# A minibinder at a histidine-centered site on a Haloarcula cupin

A histidine in a loop of the target, a cupin from Haloarcula, stood at the center of the site. In the starting design, a methionine and two phenylalanines from a 78-residue minibinder gathered around its ring.

Target sequence: MSEPLIHRAEDIEYEPVDAADGLEKGVLVGEEQGGGNLAIRRFTLAPGGSVPKHTNEIEHEQYVLSGSYTVGIEGEEYEVEAGDSLHIPAGAVHWYRNEGNEPGAFLCAVPAGDDEIKLQK

Starting binder: DNDRIILRLIEIVERENTIESAIRLAEYIKENGISEKVKEDMYKIARKVFRDHAESEGYMDYVELLEEAGVFDFDRDF

Here is the predicted structure of the unmutated complex.
């Protein structure tokens, strides 16, 4: 049984994601923090920033914390804003663009553990 | 050397600005690998390819090649 954890805000390490433009990622709770089945990450997408079209083998569940931006999912575009929730199916082609003047931020919950450890090819 | 060939292919993608040239670059990397020294150059050109060619036929083939080559790890990064 894992131990309880409080991951203090000042201890979260945010890093740029090199595959994107203007995206920072912090792992709030993940395997290193004792989470076994789920990881919770926080992303911030700068004004003018973007995440390229890609797919993931795992589903993503997201909650928009602040700002507004565009999400493309399987050829459809959605404007999202603080308070919105998103489900991105496994294998779905998606991307993000923040064409506004303010940062956008969202939480992203994903399956972890065995799925994260499995070899992708 | 392999790094010099990859940098040359990146220059060709910049000059030609076509999805076909980007696919050739991705194919080369998949077959030959890429060192950490040139990965930043690859990330920069990948942002341009997304900006200019995201709706082109073949764009997802290009992306898949880069993921297979280990340039991107979308499940880890995103």
């Amino acid at each position: 049984m894992s131990e309880p954890l409080i991951h203090r805000a000042e201890d979260i390490e945010y890093e740029p994601v090199d595959a994107a433009d203007g995206l920072e990622k912090g792992v709030l709770v993940g395997e290193e923090q004792g989470g076994g089945n789920l990881a919770i990450r926080r992303f911030t997408l700068a004004p003018g920033g973007s995440v390229p079209k890609h797919t993931n083998e795992i589903e993503h569940e997201q909650y928009v914390l602040s700002g507004s931006y565009t999400v493309g999912i399987e050829g459809e575009e959605y404007e999202v804003e603080a308070g919105d929730s998103l489900h991105i199916p496994a294998g779905a082609v998606h991307w993000y663009r923040n064409e506004g003047n303010e940062p956008g931020a969202f939480l992203c919950a994903v399956p972890a553990g065995d799925d994260e450890i499995k070899l992708q090819k | 050397d392999n790094d010099r060939i990859i940098l040359r292919l990146i220059e060709i993608v910049e000059r030609e600005n076509t999805i076909e040239s980007a696919i050739r670059l991705a194919e080369y990397i998949k077959e030959n690998g890429i060192s950490e020294k040139v990965k930043e150059d690859m990330y920069k050109i990948a942002r341009k390819v997304f900006r200019d060619h995201a709706e082109s036929e073949g764009y997802m083939d290009y992306v898949e090649l880069l993921e297979e080559a280990g340039v991107f790890d979308f499940d880890r990064d995103f």

All structures and outcomes described here came from computational prediction, and none was measured in a laboratory.

The binder's C-terminal loop brought Phe74 and Phe78 against that histidine, target His54, while its fourth helix supplied Met60. Its third helix ran past target Asp18, Asp21 and Pro52. Each step altered the best design so far, called the parent, and was judged against it.

## F78M

Changing the binder's last residue through F78M was predicted to be beneficial. Phe78 had occupied a largely nonpolar pocket formed by target Val17, Ala19, Ala20, Leu23, Val51 and His54. Methionine gave up Val17 and the alanines but reached target Phe43, keeping the backbone hydrogen bonds to target Arg41 and His60. Its flexible chain may have adapted more easily to the pocket.

Elsewhere, binder Tyr43 gained contact with target Ala19 and binder Phe50 with target Trp95 and Arg97, while binder Asp75 let go of target Asn56. This design became the parent.

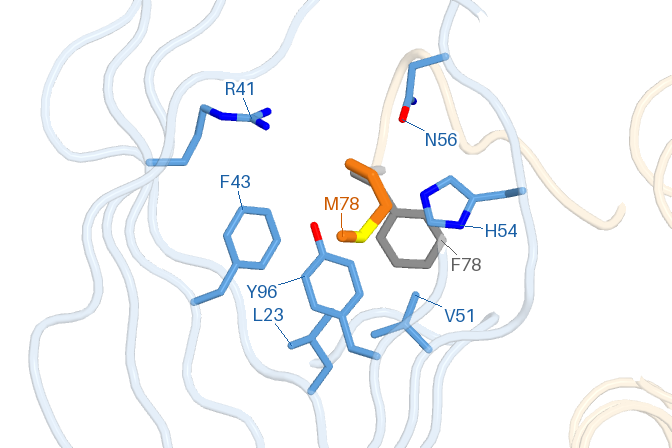
F78M, with the old side chain in gray, the new one in orange, and target residues including Leu23, Phe43, Val51 and His54 in blue. Here and below, any dashes link polar atoms that lie close in one sampled model; a bond that most other predictions lack is treated as absent in the text.

## Y43A, R47S and F72L

Together, Y43A, R47S and F72L ranked far below the parent. Binder Tyr43, Arg47 and Phe72 had between them covered target Asp18, Ala19 and Asp21, and the variant could not be placed reliably. The smaller side chains probably left that target loop uncovered, though no single change could be blamed.

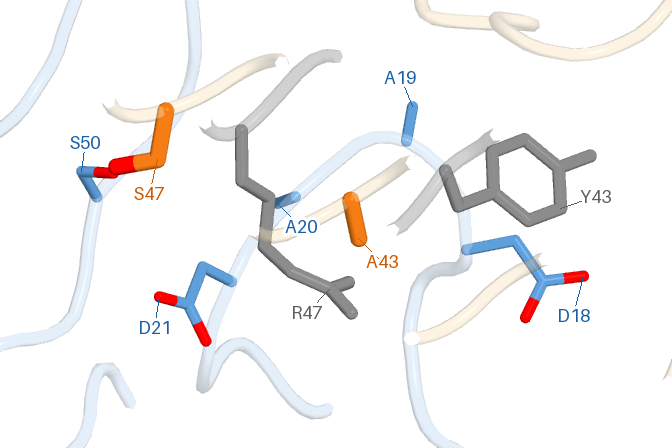
R47S and Y43A beside target Asp18, Ala19, Ala20 and Asp21.

## E55W and F74T

The calculation strongly disfavored E55W with F74T. Binder Glu55 had formed a salt bridge with target Lys53, and binder Phe74 had rested against target Ala19, Pro52 and His54. Tryptophan lacks the negative charge and threonine the broad ring, so either loss might explain why no dependable binding mode emerged.

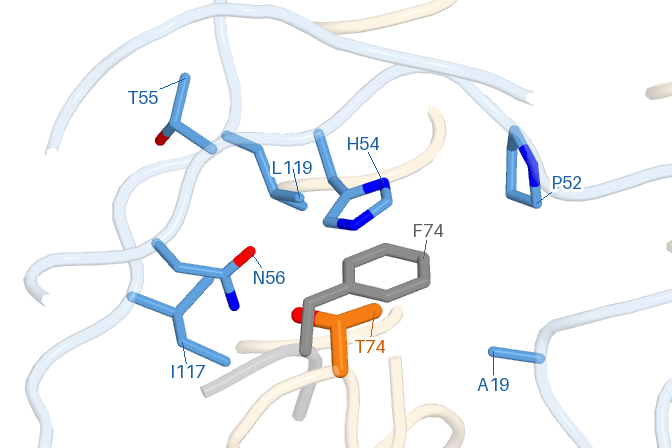
F74T near target Ala19, Pro52, His54 and Asn56.

## Y43K, A46V and D75S

With Y43K, A46V and D75S, the modelled interface deteriorated sharply. In the parent, Tyr43 had touched target Asp18 and Ala19, Ala46 had lacked a consistent partner, and Asp75 had hydrogen-bonded to the backbone of target Glu57. Adding a positive charge and removing a negative one might seem suited to these acidic neighbors, but the binder's position became uncertain, leaving the cause unresolved.

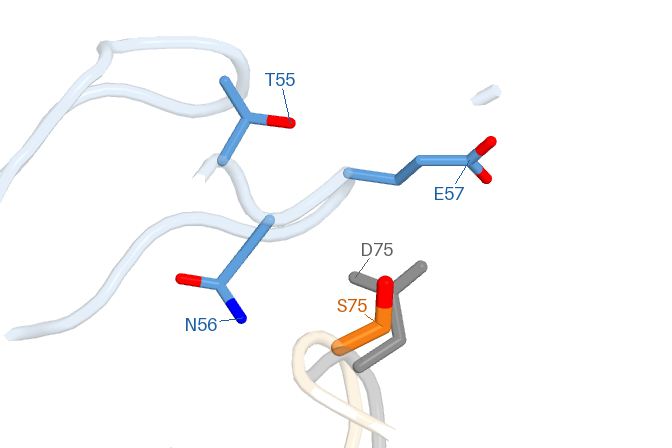
D75S alongside target Thr55, Asn56 and Glu57.

## M78I

The single change M78I scored below the parent. Isoleucine retained target Leu23 and His54 and picked up Val17, but lost target Phe43, Val51 and the backbone hydrogen bond to His60. Binder Phe50 also parted from target Arg97. Branching next to the backbone may have made this nonpolar side chain harder to seat.

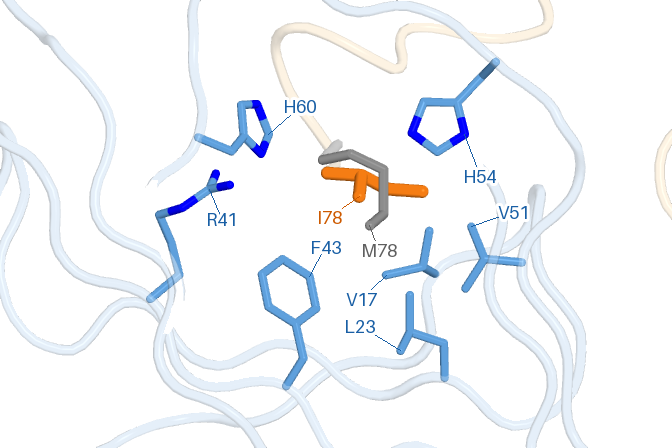
M78I among target Val17, Leu23, Phe43, Val51 and His54.

## F72W and M78R

Pairing F72W with M78R was predicted to be highly deleterious. Binder Phe72 had lain against target Ala19 and binder Met78 in the pocket, but the new complex was too uncertain to interpret. Burying arginine's charge would plausibly be costly, although the larger ring at position 72 could also have contributed.

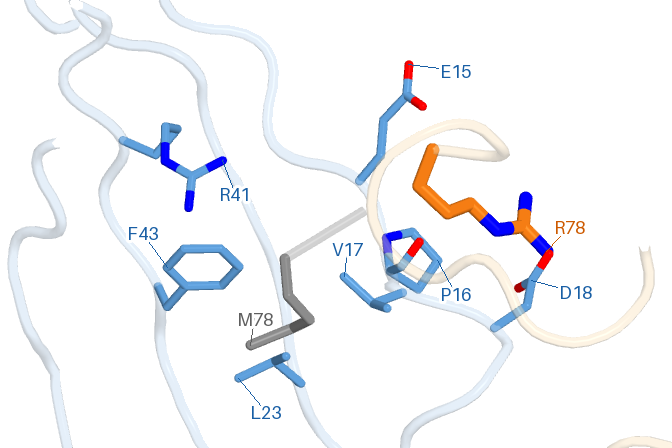
M78R, with the variant superimposed on the parent's pose, near target Val17, Leu23, Arg41 and Phe43.

## E55G, Y59M and M60L

The variant carrying E55G, Y59M and M60L ranked much lower. All the original residues had engaged target Lys53, Glu55 through charge and the others through packing, and binder Met60 had also reached target His54 and Val93. No trustworthy arrangement remained, perhaps because so much of the lysine's environment changed at once.

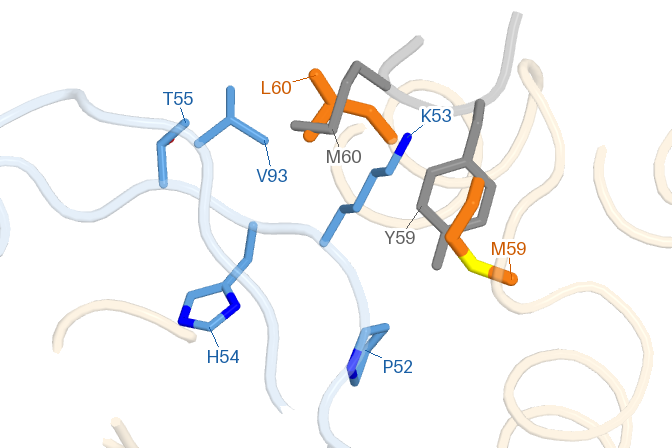
M60L and Y59M facing target Pro52, Lys53, His54 and Val93.

## F50W, Y59D and R76Y

As a set, F50W, Y59D and R76Y were heavily disfavored. Binder Phe50 had spanned target Ser50, Val51, Pro52, Trp95 and Arg97, binder Tyr59 had leaned on target Lys53, and the backbone of binder Arg76 had hydrogen-bonded to target Lys25. Crowding at position 50 or lost packing at 59 was conceivable, but the prediction offered no reliable geometry to separate the changes.

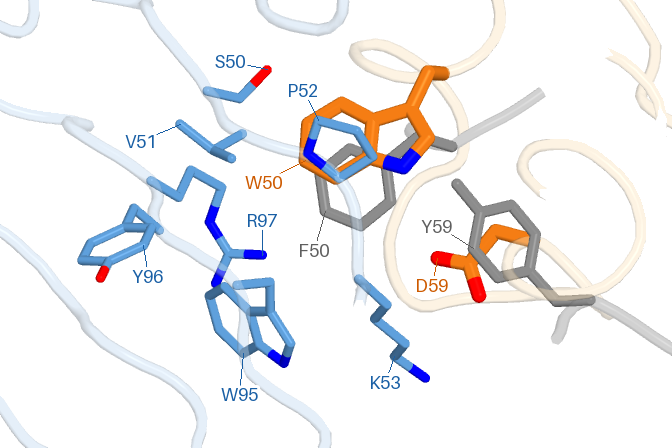
F50W and Y59D near target Pro52, Lys53, Trp95 and Arg97.

## F50I and M78Y

Combining F50I and M78Y gave a design that scored far below the parent. The contacts of binder Phe50 around target Pro52, and of binder Met78 in the pocket, gave way to an ill-defined interface. Isoleucine offers no flat ring and tyrosine would bring a hydroxyl into mostly nonpolar surroundings, so either might have been responsible.

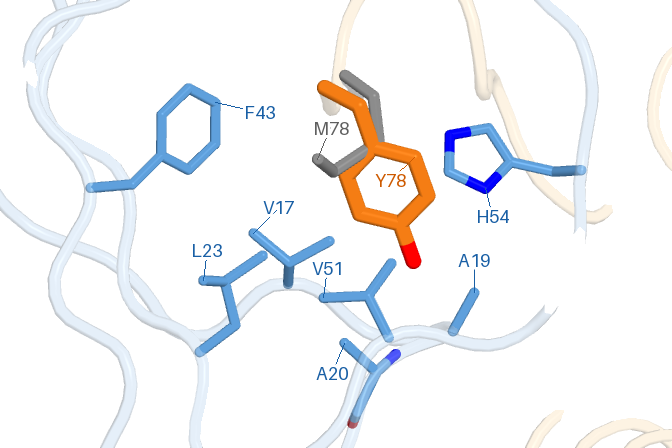
M78Y with target Val17, Leu23, Phe43, Val51 and His54.

## M78S

On its own, M78S was predicted to be strongly deleterious. Serine is short and polar, a poor substitute for methionine against target Leu23, Phe43 and Val51. The binder lost its well-defined placement, suggesting that the terminal side chain served as an anchor.

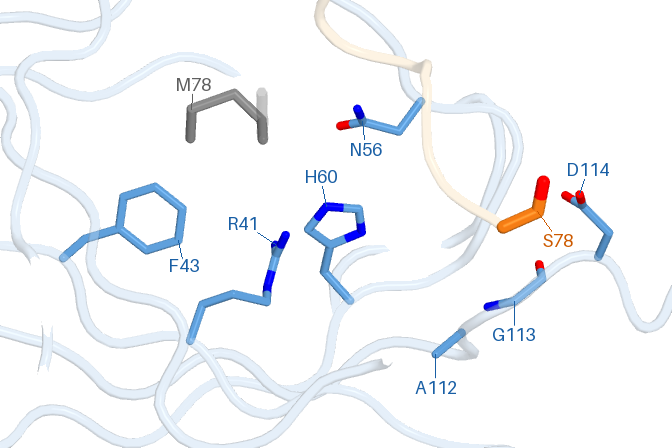
M78S, overlaid on the parent's pose, with target Arg41, Phe43, Asn56 and His60.

## M78G

The modelled interface deteriorated severely with M78G. Glycine retains the backbone groups that had hydrogen-bonded to target Arg41 and His60, yet no convincing complex formed. Those groups were apparently insufficient without a side chain in the pocket.

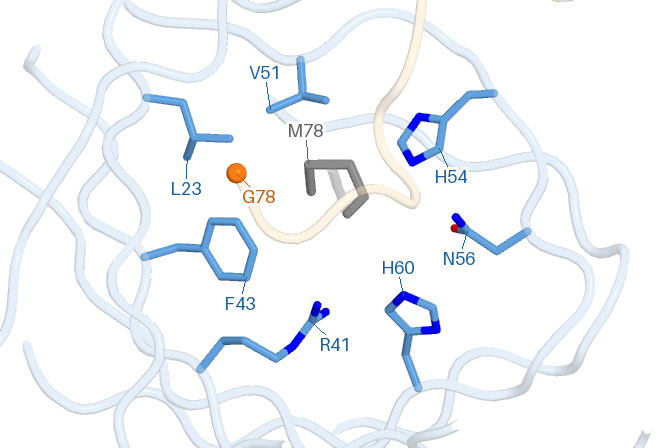
M78G, placed in the parent's pose, amid target Leu23, Arg41, Val51, His54 and His60.

## F50H

The F50H variant ranked lower than the parent. Histidine hydrogen-bonded to target Ser50 and still touched Pro52, but surrendered the contacts with target Val51, Trp95 and Arg97. Binder Tyr59 gained target Pro52, while binder Tyr43 lost target Ala19. The new polar interaction seemingly did not repay the lost packing.

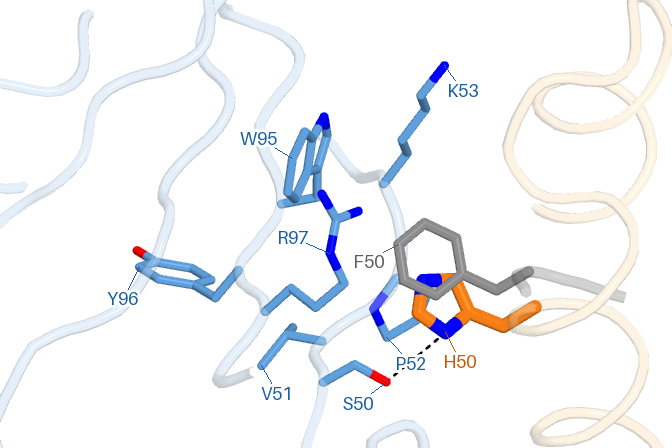
F50H beside target Ser50, Val51, Pro52, Trp95 and Arg97.

## M60F and M78F

The calculation strongly favored M60F with M78F. Binder Phe60 met the same target residues as methionine had: Lys53, His54 and Val93. The restored Phe78 regained its original contacts and added target Pro52. Binder Arg47 now touched target Ala19, hydrogen-bonded to the backbone of Asp18 and formed a salt bridge with Asp21. Against this, binder Tyr43 lost target Ala19, and binder Phe50 lost target Val51 and Trp95.

Because position 78 had reverted, this design differed from the lower-ranked starting binder only by M60F, which isolated that change as beneficial. A broad, rigid ring may have filled the space beside target His54 more completely. Both phenylalanines passed into the new parent.

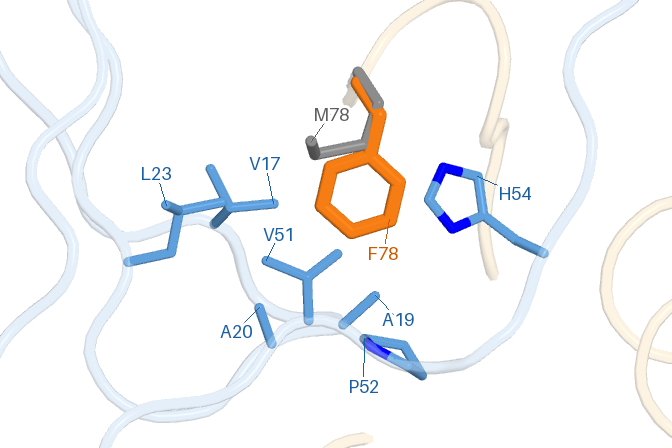
M78F among target Val17, Ala19, Leu23, Val51, Pro52 and His54.

## F72Y

With F72Y, the design scored far below its parent. Tyrosine touched target Asp18 and Ala19 just as phenylalanine had, so the contacts did not explain the drop. One possibility was that the added hydroxyl shed water without finding a hydrogen-bonding partner.

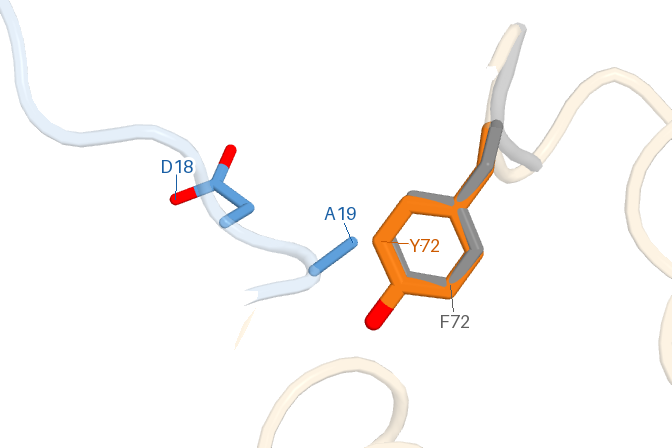
F72Y next to target Asp18 and Ala19.

## Y43F, V63I and F78L

The modelled interface improved with Y43F, V63I and F78L. Binder Phe43 stayed against target Asp18 without the hydroxyl, and binder Ile63 grazed target Lys53, where valine had made no lasting contact. Binder Leu78 kept target Val17, Val51 and His54 and the backbone hydrogen bonds, but relinquished Ala19, Ala20, Leu23 and Pro52. Binder Asp77 also lost target Val17.

The contacts gave no clear reason for the gain, and no change could be credited alone. All three were carried forward.

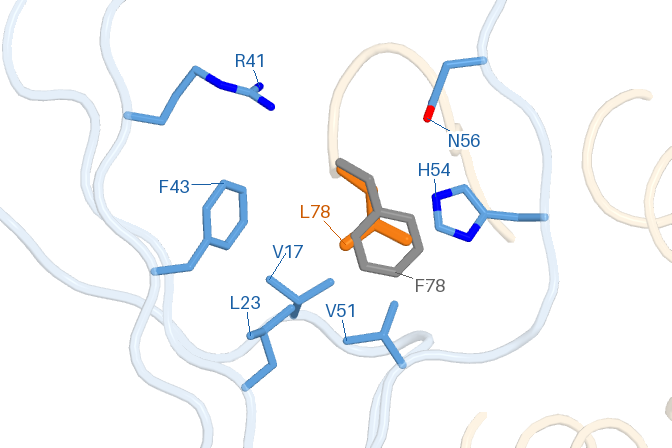
F78L surrounded by target Val17, Leu23, Arg41, Val51 and His54.

## D75N

The change D75N was predicted to be neutral. Asparagine removed a negative charge near target Glu57 and preserved the hydrogen bond to its backbone, but lost the one to target Asn56. The effects may have cancelled, and the parent kept Asp75.

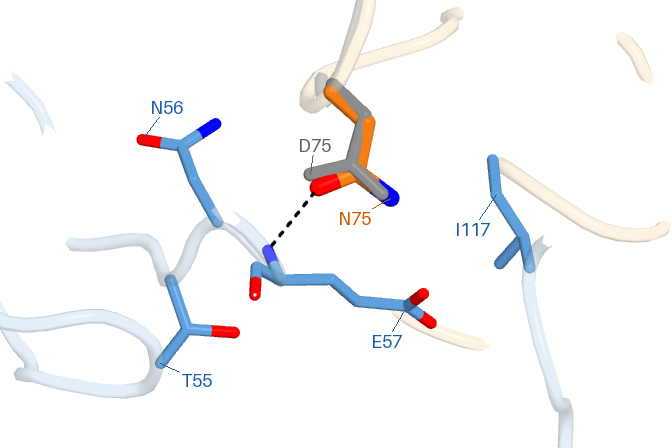
D75N near target Thr55, Asn56 and Glu57.

## Y59W

Introducing Y59W made the design rank much lower. Like tyrosine, tryptophan lay against target Lys53 and hydrogen-bonded to its backbone, and it also reached target Pro52. Binder Arg47, however, lost contact with target Ala19 and Ala20. The bulkier ring might have shifted the binder, though the contacts hardly accounted for so large a decline.

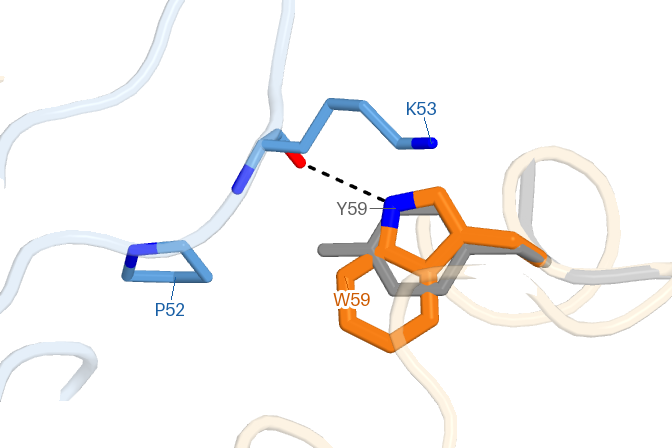
Y59W against target Pro52 and Lys53.

## What the target wanted from a binder

The best design overall arose from the Y43F, V63I and F78L step and also carried M60F. It ranked far above the starting binder, and its interface was predicted with confidence.

Final binder: DNDRIILRLIEIVERENTIESAIRLAEYIKENGISEKVKEDMFKIARKVFRDHAESEGYFDYIELLEEAGVFDFDRDL

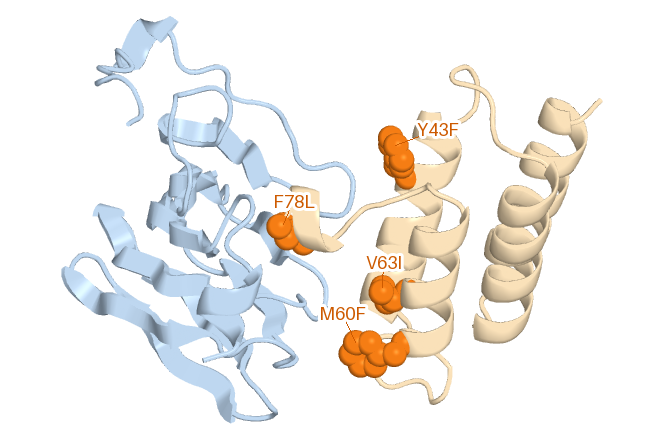
The whole final complex, with the target in pale blue, the binder in pale orange and the side chains that differ from the start as orange spheres.

The predictions favored nonpolar side chains around target His54. At binder position 60, phenylalanine gave the clearest gain. Position 78 called for a sizeable hydrophobic residue whose backbone could reach target Arg41 and His60. Phenylalanine, methionine and leucine all appeared in favored designs, whereas isoleucine ranked below methionine, and serine and glycine far below it.

Around this core, the calculation preferred binder Phe50 to histidine, Phe72 to tyrosine and Tyr59 to tryptophan, so even exchanges between aromatic residues were risky. Position 75 accepted aspartate or asparagine. The best design also kept rings at binder positions 43 and 74, and made salt bridges from binder Arg47 and Arg51 to target Asp21 and from binder Glu55 to target Lys53, though none of these features was tested alone.

Shrinking the side chains that covered the target's Asp18 loop, stripping the partners of target Lys53, and placing arginine or tyrosine at binder position 78 were all disfavored, although only in combined changes. Overall, the predictions favored a filled pocket and closely fitted rings, bordered by complementary charges.